# Nanobody mutations at a helical site on a response regulator

The target, a response regulator from Ekhidna sp., posed a problem of mixed chemistry. Its largely helical site placed isoleucine, leucine and phenylalanine beside glutamate, histidine and asparagine, so a binder had to cover nonpolar surface without stranding polar groups.

Target sequence (possibly one domain of the protein): MKLFTIDDDELIHKLYGLYLNDLMSGYRMESFFNGYDAIKYFEDHHSDGFDLPDLIILDINMPIMDGVEFLHQFNTIAPLLSKVPSIFIVTSCLLEEDYLRNLNYVTGVFNKPILKNTLKDMIFNQMQYD

Starting nanobody (VHH) sequence: QVQLVESGGGLVQAGGSLRLSCAASGSTFSIYAMGWYRQAPGKQRDFLAVIRSSGRTNYADSVKGRFTISRDNAKNTAYLQMNSLKVEDTAVYYCAAIRSSGLSPIYWGQGTQVTVSS

Modelled complex:
């Protein structure tokens, strides 16, 4: 299991790390503080599926490249990837939730902060029902 | 810098064909991969096809067998041959230049409208 966490708040990444340590062993987590750095990672590492994520937890409000702009850019590159992650939006700004849920590759939208059981459901329900 | 200009769009009946052209100016055309994308109103800009400088191609599943991408480096032009057009193919079509080893478009054209009538 490889996760991307894309959020400008350092404490959120630490929280997700604590949750994951309690929920499972053998996970890999890559943290990005804006959408641009995450897109650049795909650009630089797309040739090896081991380096690609299974799951992305994405915030919307971020500097440099926000989560909506990330999703638009991701939509242009995703068909060329050897593995395409599920994307969950976790944000404190739920304006236009229906719009966000209808963006390509978005599996779900949640209000920040999420609980450990919500993260558990993202990981284990995807693995059981996909 | 690369400037891209699409042409060949228009109105066509379902089942018909169109050929789009993307003329490039500025930097050396031959070092870029060239891509075609489309965007319908209220929707995201979707990938259709890419042709690498080597001639290698990739297609979206929705257009495989109907669309053919090609390039002519002597004319600094990329092409999209679109056959068996459907009403669902109605969109603004964009060409894009992509770094030779990359995924992300760097330069975009202004777009050309394609409308498929039943």
């Amino acid at each position: 299991m490889k996760l991307f966490t894309i959020d400008d708040d350092e404490l959120i990444h630490k929280l997700y790390g604590l949750y994951l340590n309690d929920l499972m062993s053998g996970y890999r987590m890559e943290s990005f503080f804006n959408g641009y750095d995450a897109i650049k990672y795909f650009e630089d590492h797309h040739s090896d599926g081991f380096d690609l994520p299974d799951l992305i937890i994405l915030d919307i409000n971020m500097p440099i490249m926000d989560g909506v702009e990330f999703l638009h850019q991701f939509n242009t590159i995703a068909p060329l990837l050897s593995k395409v992650p599920s994307i969950f939006i976790v944000t404190s700004c739920l304006l236009e939730e229906d719009y966000l849920r209808n963006l390509n590759y978005v599996t779900g939208v949640f209000n920040k902060p999420i609980l450990k059981n919500t993260l558990k459901d993202m990981i284990f329900n995807q693995m059981q029902y996909d | 810098q690369v400037q891209l200009v699409e042409s060949g769009g228009g109105l066509v009946q379902a089942g018909g064909s169109l050929r789009l052209s993307c003329a490039a100016s500025g930097s050396t055309f031959s070092i870029y991969a060239m891509g075609w994308y489309r965007q319908a109103p209220g929707k995201q800009r979707d990938f259709l096809a890419v042709i690498r400088s080597s001639g290698r191609t990739n297609y979206a599943d929705s257009v495989k067998g109907r669309f053919t991408i090609s390039r002519d480096n002597a004319k600094n032009t990329a092409y999209l041959q679109m056959n068996s057009l459907k009403v669902e193919d109605t969109a603004v079509y964009y060409c894009a230049a992509i770094r030779s080893s990359g995924l992300s478009p760097i330069y975009w054209g202004q777009g050309t409208q394609v409308t498929v009538s039943s």

Residues are numbered sequentially along each chain, not by an antibody scheme. All structures and effects on binding were computed, not measured, and reflect a structure prediction model's assessment of the interface. Each variant was made from the running best and compared with it.

## I98L and L103V

The first variant combined I98L and L103V in the binder's CDR3 loop. Ile98 had no stable target contact. Leu103 lay against target Phe42, His46, Ile77 and Leu80, and its backbone hydrogen-bonded to target Glu43.

The modelled interface improved greatly, and both mutations were carried forward. Val103 kept all those contacts except Phe42, Leu98 grazed target Leu80, and binder Trp108 settled against target Thr76. The compact valine may have seated the loop better, although neither mutation was tested alone.

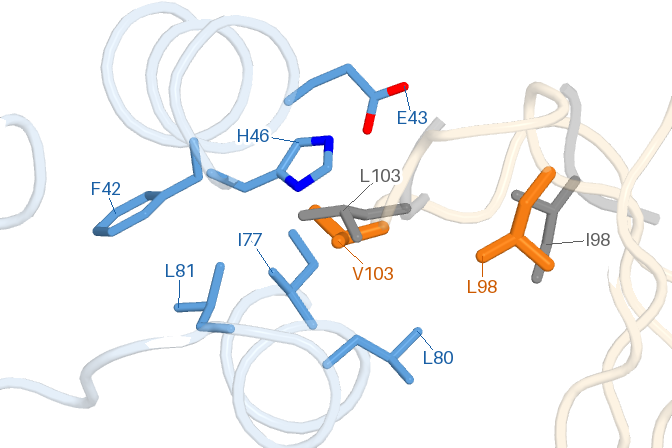
L103V and I98L near target Phe42, Glu43, His46, Ile77 and Leu80, with old side chains in gray, new ones in orange and target residues in blue. The close-ups each come from a single predicted structure, whose polar contacts are dashed; the discussion ignores those that don't recur across predictions.

## G102K

G102K placed a long, cationic side chain at binder Gly102, which had lightly touched target Glu43 and His46. Predicted binding was sharply reduced, and the binder could not be placed reliably. Although the nearby glutamate offered an opposite charge, the loop probably depended on glycine's small size or backbone freedom.

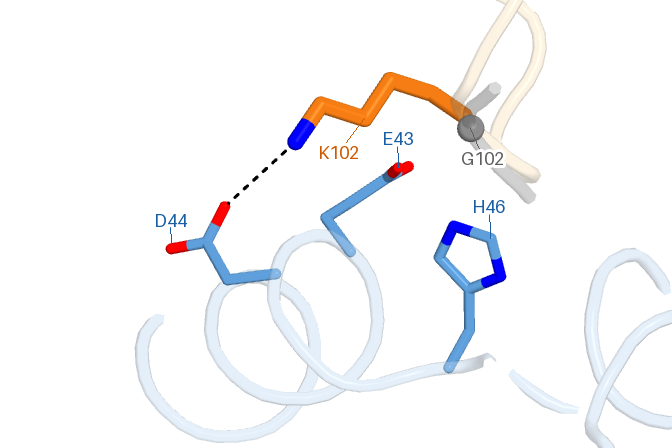
G102K beside target Glu43, Asp44 and His46.

## S101P

The backbone of binder Ser101 hydrogen-bonded to target His46, and S101P introduced proline there. This variant was predicted to bind far worse. No dependable pose emerged, but proline restricts the backbone and lacks an amide hydrogen, either of which could have disturbed the loop.

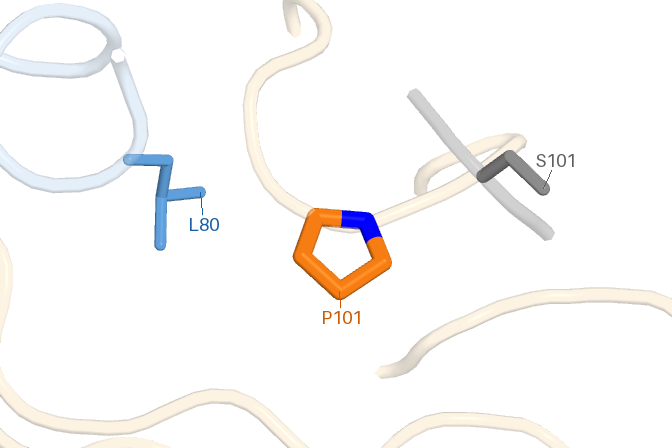
S101P overlaid on the earlier pose, with target Leu80.

## N58V and V103A

N58V changed a CDR2 residue that brushed target Leu80, while V103A shortened the side chain resting on target His46, Ile77 and Leu80. The modelled interface deteriorated severely, leaving the binding geometry uncertain. Alanine may have covered too little of the nonpolar patch, though N58V could also have contributed.

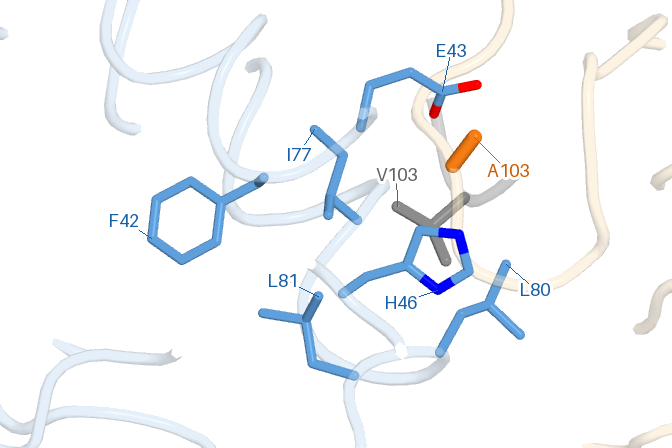
V103A overlaid on the earlier pose, among target Phe42, His46, Ile77 and Leu80.

## S101Y and G102A

S101Y and G102A enlarged two binder neighbours: Ser101, with its backbone bond to target His46, and Gly102, at the edge of target Glu43 and His46. The result was expected to be a much weaker binder, and its contacts could not be assigned. Added bulk at either position plausibly distorted this stretch of CDR3.

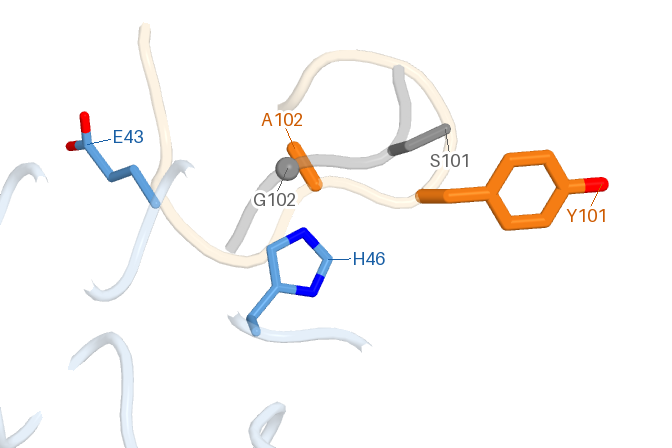
S101Y and G102A near target Glu43 and His46.

## S104T

S104T added a methyl group to binder Ser104, which lay against target Glu43 and Ile77 and made a backbone hydrogen bond to that glutamate. Predicted binding was improved, and the variant became the running best.

Thr104 kept the backbone bond and added a side-chain bond to Glu43, though the serine's packing was lost. Binder Arg45 and Asn58 gained packing against target Thr76 and Leu80, respectively, while Thr76 lost its hydrogen bond from binder Tyr37 and its contact with binder Trp108. The branched side chain may have steadied the loop, but these scattered changes pointed to no single cause.

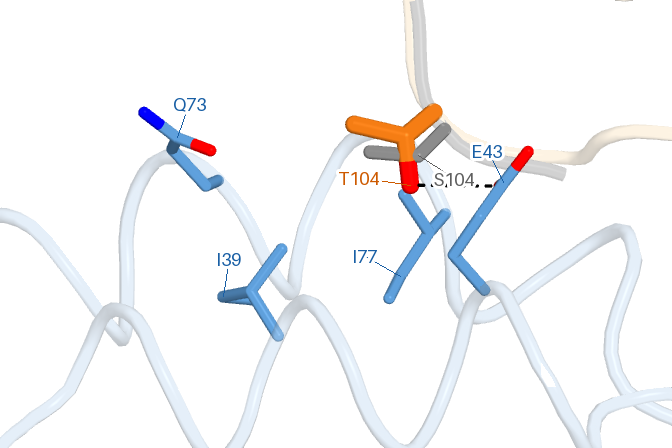
S104T with target Ile39, Glu43, Gln73 and Ile77.

## L98S and T104S

L98S put a small polar residue where leucine had grazed target Leu80, and T104S reverted the threonine bonded to target Glu43. Together they were predicted to diminish binding greatly, and no trustworthy pose was found. The reversion undid an earlier gain, and losing the leucine may also have removed nonpolar support from CDR3.

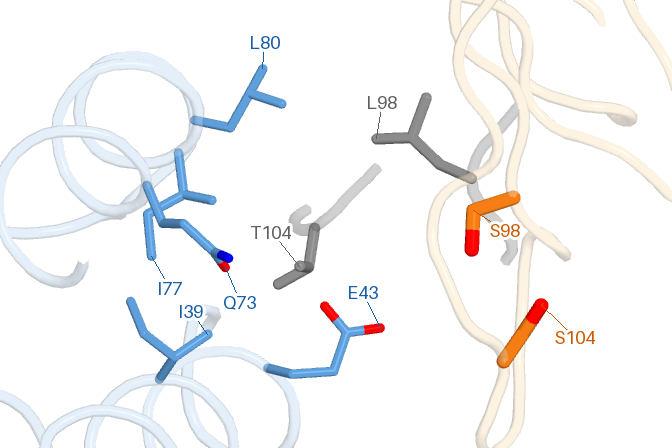
L98S and T104S overlaid on the earlier pose, with target Ile39, Glu43, Ile77 and Leu80.

## S101K and T104S

S101K and T104S altered the binder residues hydrogen-bonded to target His46 and Glu43, respectively. The variant was predicted to bind much worse. Those bonds nevertheless persisted, Ser104 lay against Glu43, and binder Trp108 replaced Arg45 against target Thr76. The contacts did not explain so large a loss.

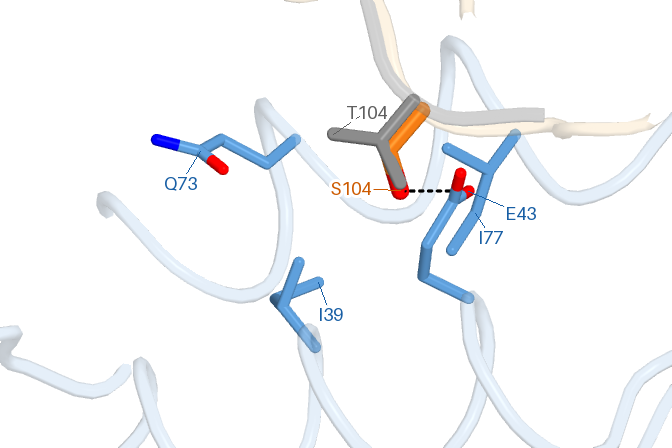
T104S beside target Ile39, Glu43, Gln73 and Ile77.

## L98D and T104D

L98D and T104D introduced carboxylates at binder Leu98, which skimmed target Leu80, and Thr104, which bonded to target Glu43. Predicted binding was greatly reduced, with no reliable placement of the binder. Repulsion between Asp104 and the target glutamate was a plausible cause, as was the cost of a charge near Leu80.

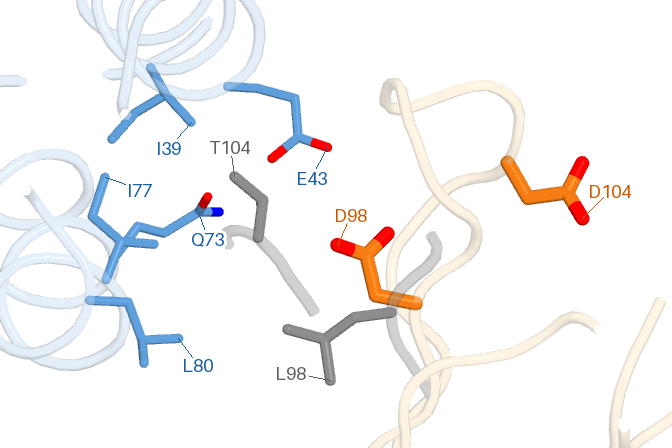
L98D and T104D overlaid on the earlier pose, near target Ile39, Glu43, Ile77 and Leu80.

## G102S and P105I

G102S and P105I changed two binder residues with only light contacts, Gly102 to target Glu43 and His46, and Pro105 to target Thr76 and Ile77. The modelled interface deteriorated markedly.

Ser102 kept the glycine's contacts, while Ile105 grazed only Thr76. Among several shifts elsewhere, binder Asp46 lost its hydrogen bond to target Asn75 and binder Tyr37 regained its bond to Thr76. Glycine and proline both shape backbones, so altered loop geometry may have been responsible.

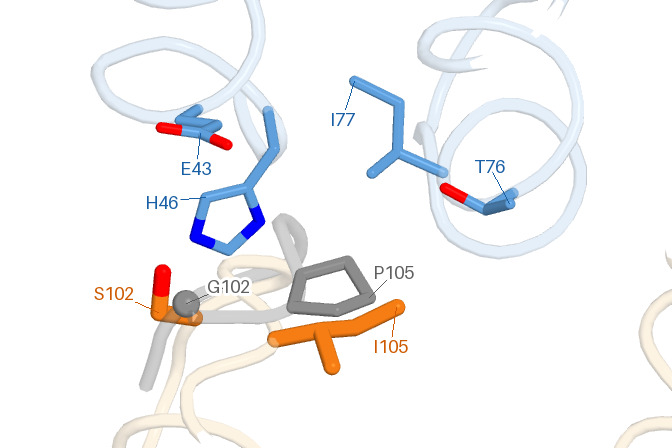
G102S and P105I with target Glu43, His46, Thr76 and Ile77.

## V103R

V103R substituted arginine for the binder valine nestled against target His46, Ile77 and Leu80. This mutation was predicted to diminish binding severely. The pose was unresolved, but a long, charged side chain probably suited this largely nonpolar patch poorly.

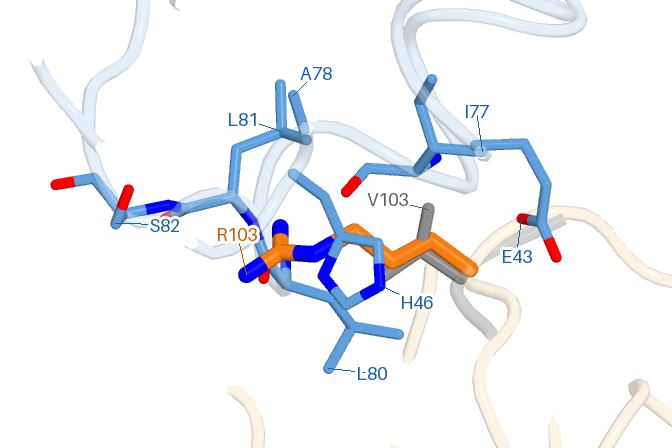
V103R overlaid on the earlier pose, among target His46, Ile77, Leu80 and Leu81.

## N58K and S101D

N58K added a positive charge where the binder met target Leu80, and S101D added a negative one where its backbone bonded to target His46. The variant was expected to be a far weaker binder and had no well-defined pose. Lysine beside a leucine, or aspartate in the vicinity of target Glu43, could each have been costly.

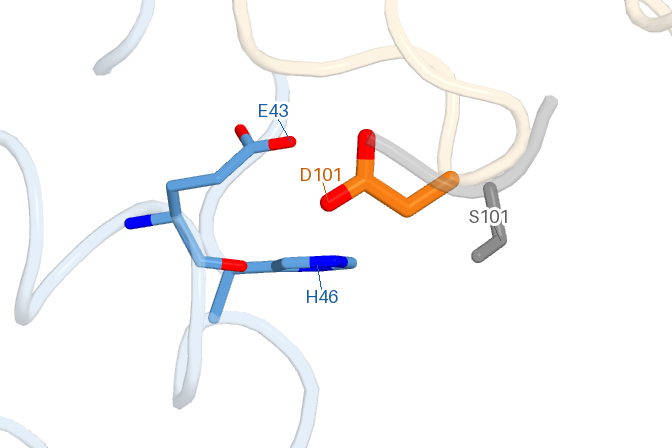
S101D overlaid on the earlier pose, with target Glu43 and His46.

## V103Y and T104S

V103Y brought an aromatic ring to the position contacting target His46, Ile77 and Leu80, while T104S trimmed the threonine bonded to target Glu43. Predicted binding was strongly reduced, and no contacts could be read with confidence. Tyrosine may have been too large, although its effect was not separated from that of the reversion.

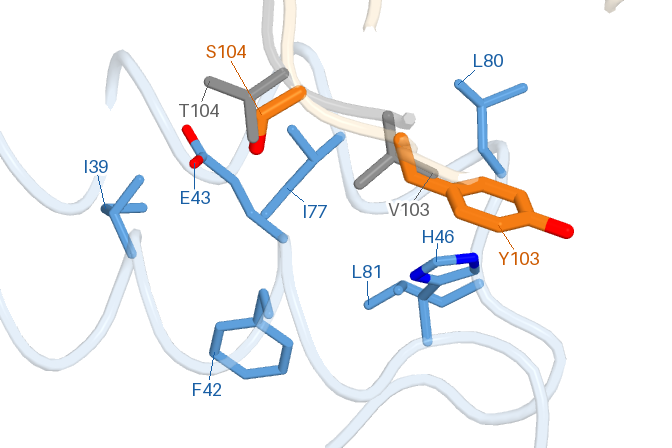
V103Y and T104S near target Ile39, Glu43, His46, Ile77 and Leu80.

## S101R

S101R changed only binder Ser101, whose backbone bonded to target His46. The variant was predicted to bind far worse. Arg101 retained the bond, so the contacts offered no explanation. Together with the other substitutions here, the result suggested that serine supported the loop's conformation.

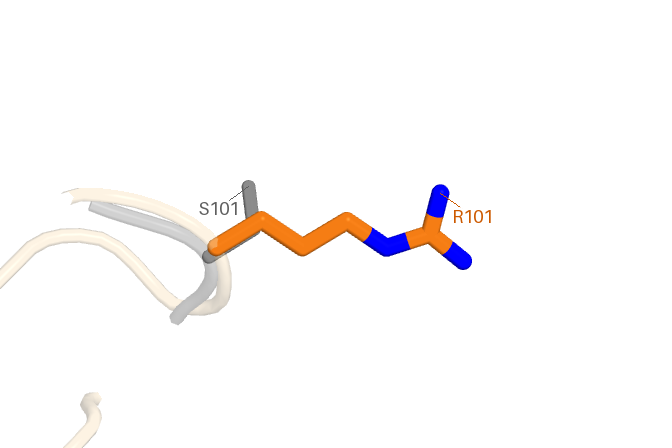
Close-up of S101R in the binder.

## Y32D and V103R

Y32D altered a CDR1 residue with no persistent target contact, and V103R again replaced the valine lying on target His46, Ile77 and Leu80. The modelled interface deteriorated greatly, leaving no credible pose. V103R had done the same alone, so the effect of Y32D remained unknown.

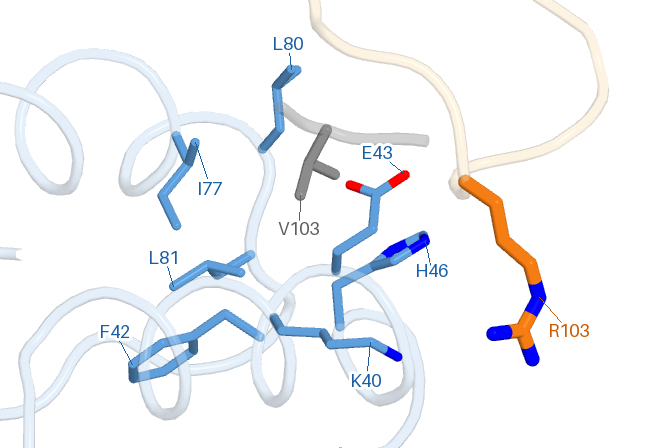
V103R overlaid on the earlier pose, beside target Phe42, Glu43, His46, Ile77 and Leu80.

## N58Q and T104R

N58Q lengthened the binder amide resting on target Leu80, and T104R replaced the threonine that bonded to target Glu43 through both backbone and side chain. The pair was predicted to boost binding, and both mutations entered the running best.

Arg104 kept the backbone bond and lay against target Ile39, Glu43 and Ile77, while Gln58 only brushed target Pro79 and Leu80. Binder Tyr37 and Asp46 regained hydrogen bonds to target Thr76 and Asn104, respectively. Binder Val103 reached target Leu81, and binder Arg45 left Thr76. Arg104 showed no salt bridge, so any benefit from it may have come from its aliphatic stem, though N58Q could have shared the credit.

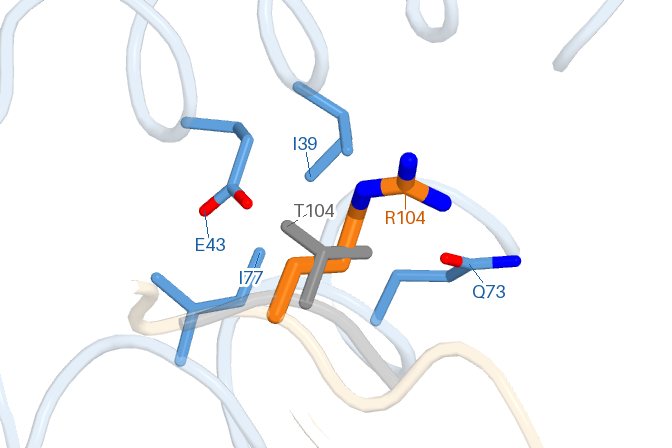
T104R with target Ile39, Glu43, Gln73 and Ile77.

## R104V

R104V put a short, branched hydrocarbon in place of the arginine that contacted target Ile39, Glu43 and Ile77. The variant was predicted to bind better and was retained.

Val104 preserved that packing and the backbone bond to Glu43, and binder Gln58 moved closer against target Leu80. The hydrogen bonds and Leu81 contact gained in the previous variant were lost. The position thus appeared to favor nonpolar packing, with neither a charge nor a hydroxyl required.

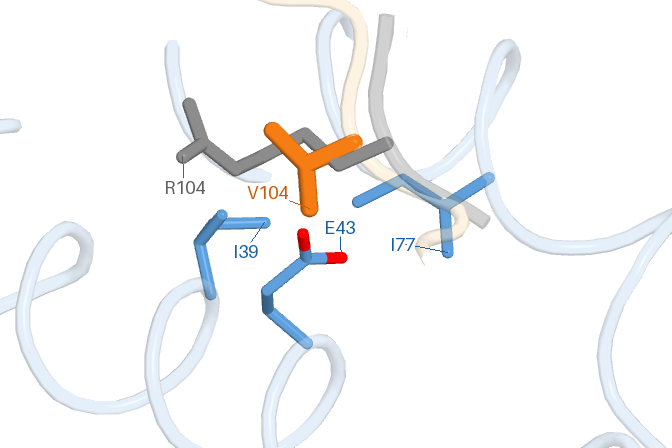
R104V beside target Ile39, Glu43 and Ile77.

## The design with N58Q, I98L, L103V and S104V

The overall best design carried N58Q, I98L, L103V and S104V. It was predicted to bind far better than the starting nanobody, and its interface was modelled with confidence.

Final sequence: QVQLVESGGGLVQAGGSLRLSCAASGSTFSIYAMGWYRQAPGKQRDFLAVIRSSGRTQYADSVKGRFTISRDNAKNTAYLQMNSLKVEDTAVYYCAALRSSGVVPIYWGQGTQVTVSS

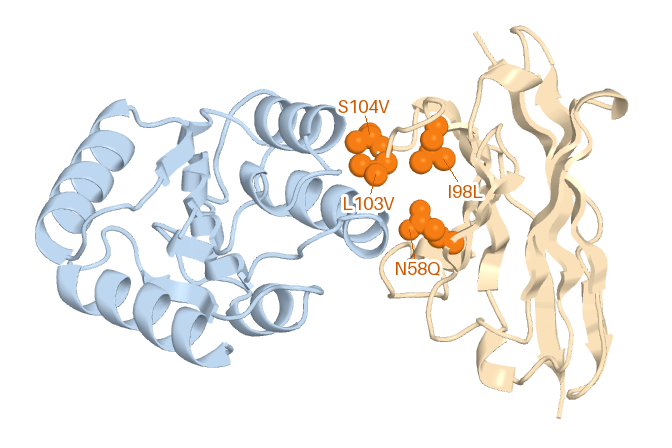
The final complex, with the target in pale blue, the binder in pale orange and side chains that differ from the start as orange spheres.

## What the predictions favored

The predictions favored compact, branched, nonpolar side chains at binder positions 103 and 104. Valines there covered target Ile39, His46, Ile77 and Leu80 while their backbones bonded to target Glu43, which also formed a salt bridge with binder Arg99. Binder Leu98 and Gln58 accompanied gains but were never tested alone.

The unmutated framework carried much of the remaining interface. Its aromatic Tyr37 and Trp108 met target Thr76, and its Phe47 covered target Pro79 and Leu80. Binder Gln44 hydrogen-bonded to target His72 and Asn104, while binder Asp46 and the Arg45 backbone bonded to target Asn75.

The predictions also favored keeping binder Ser101 and Gly102, since every variant that changed either was expected to bind far worse. They argued against arginine at binder position 103. On the weaker evidence of paired mutations, they also disfavored alanine or tyrosine at 103, aspartate at 104, serine or aspartate at 98, valine or lysine at 58, and isoleucine in place of Pro105.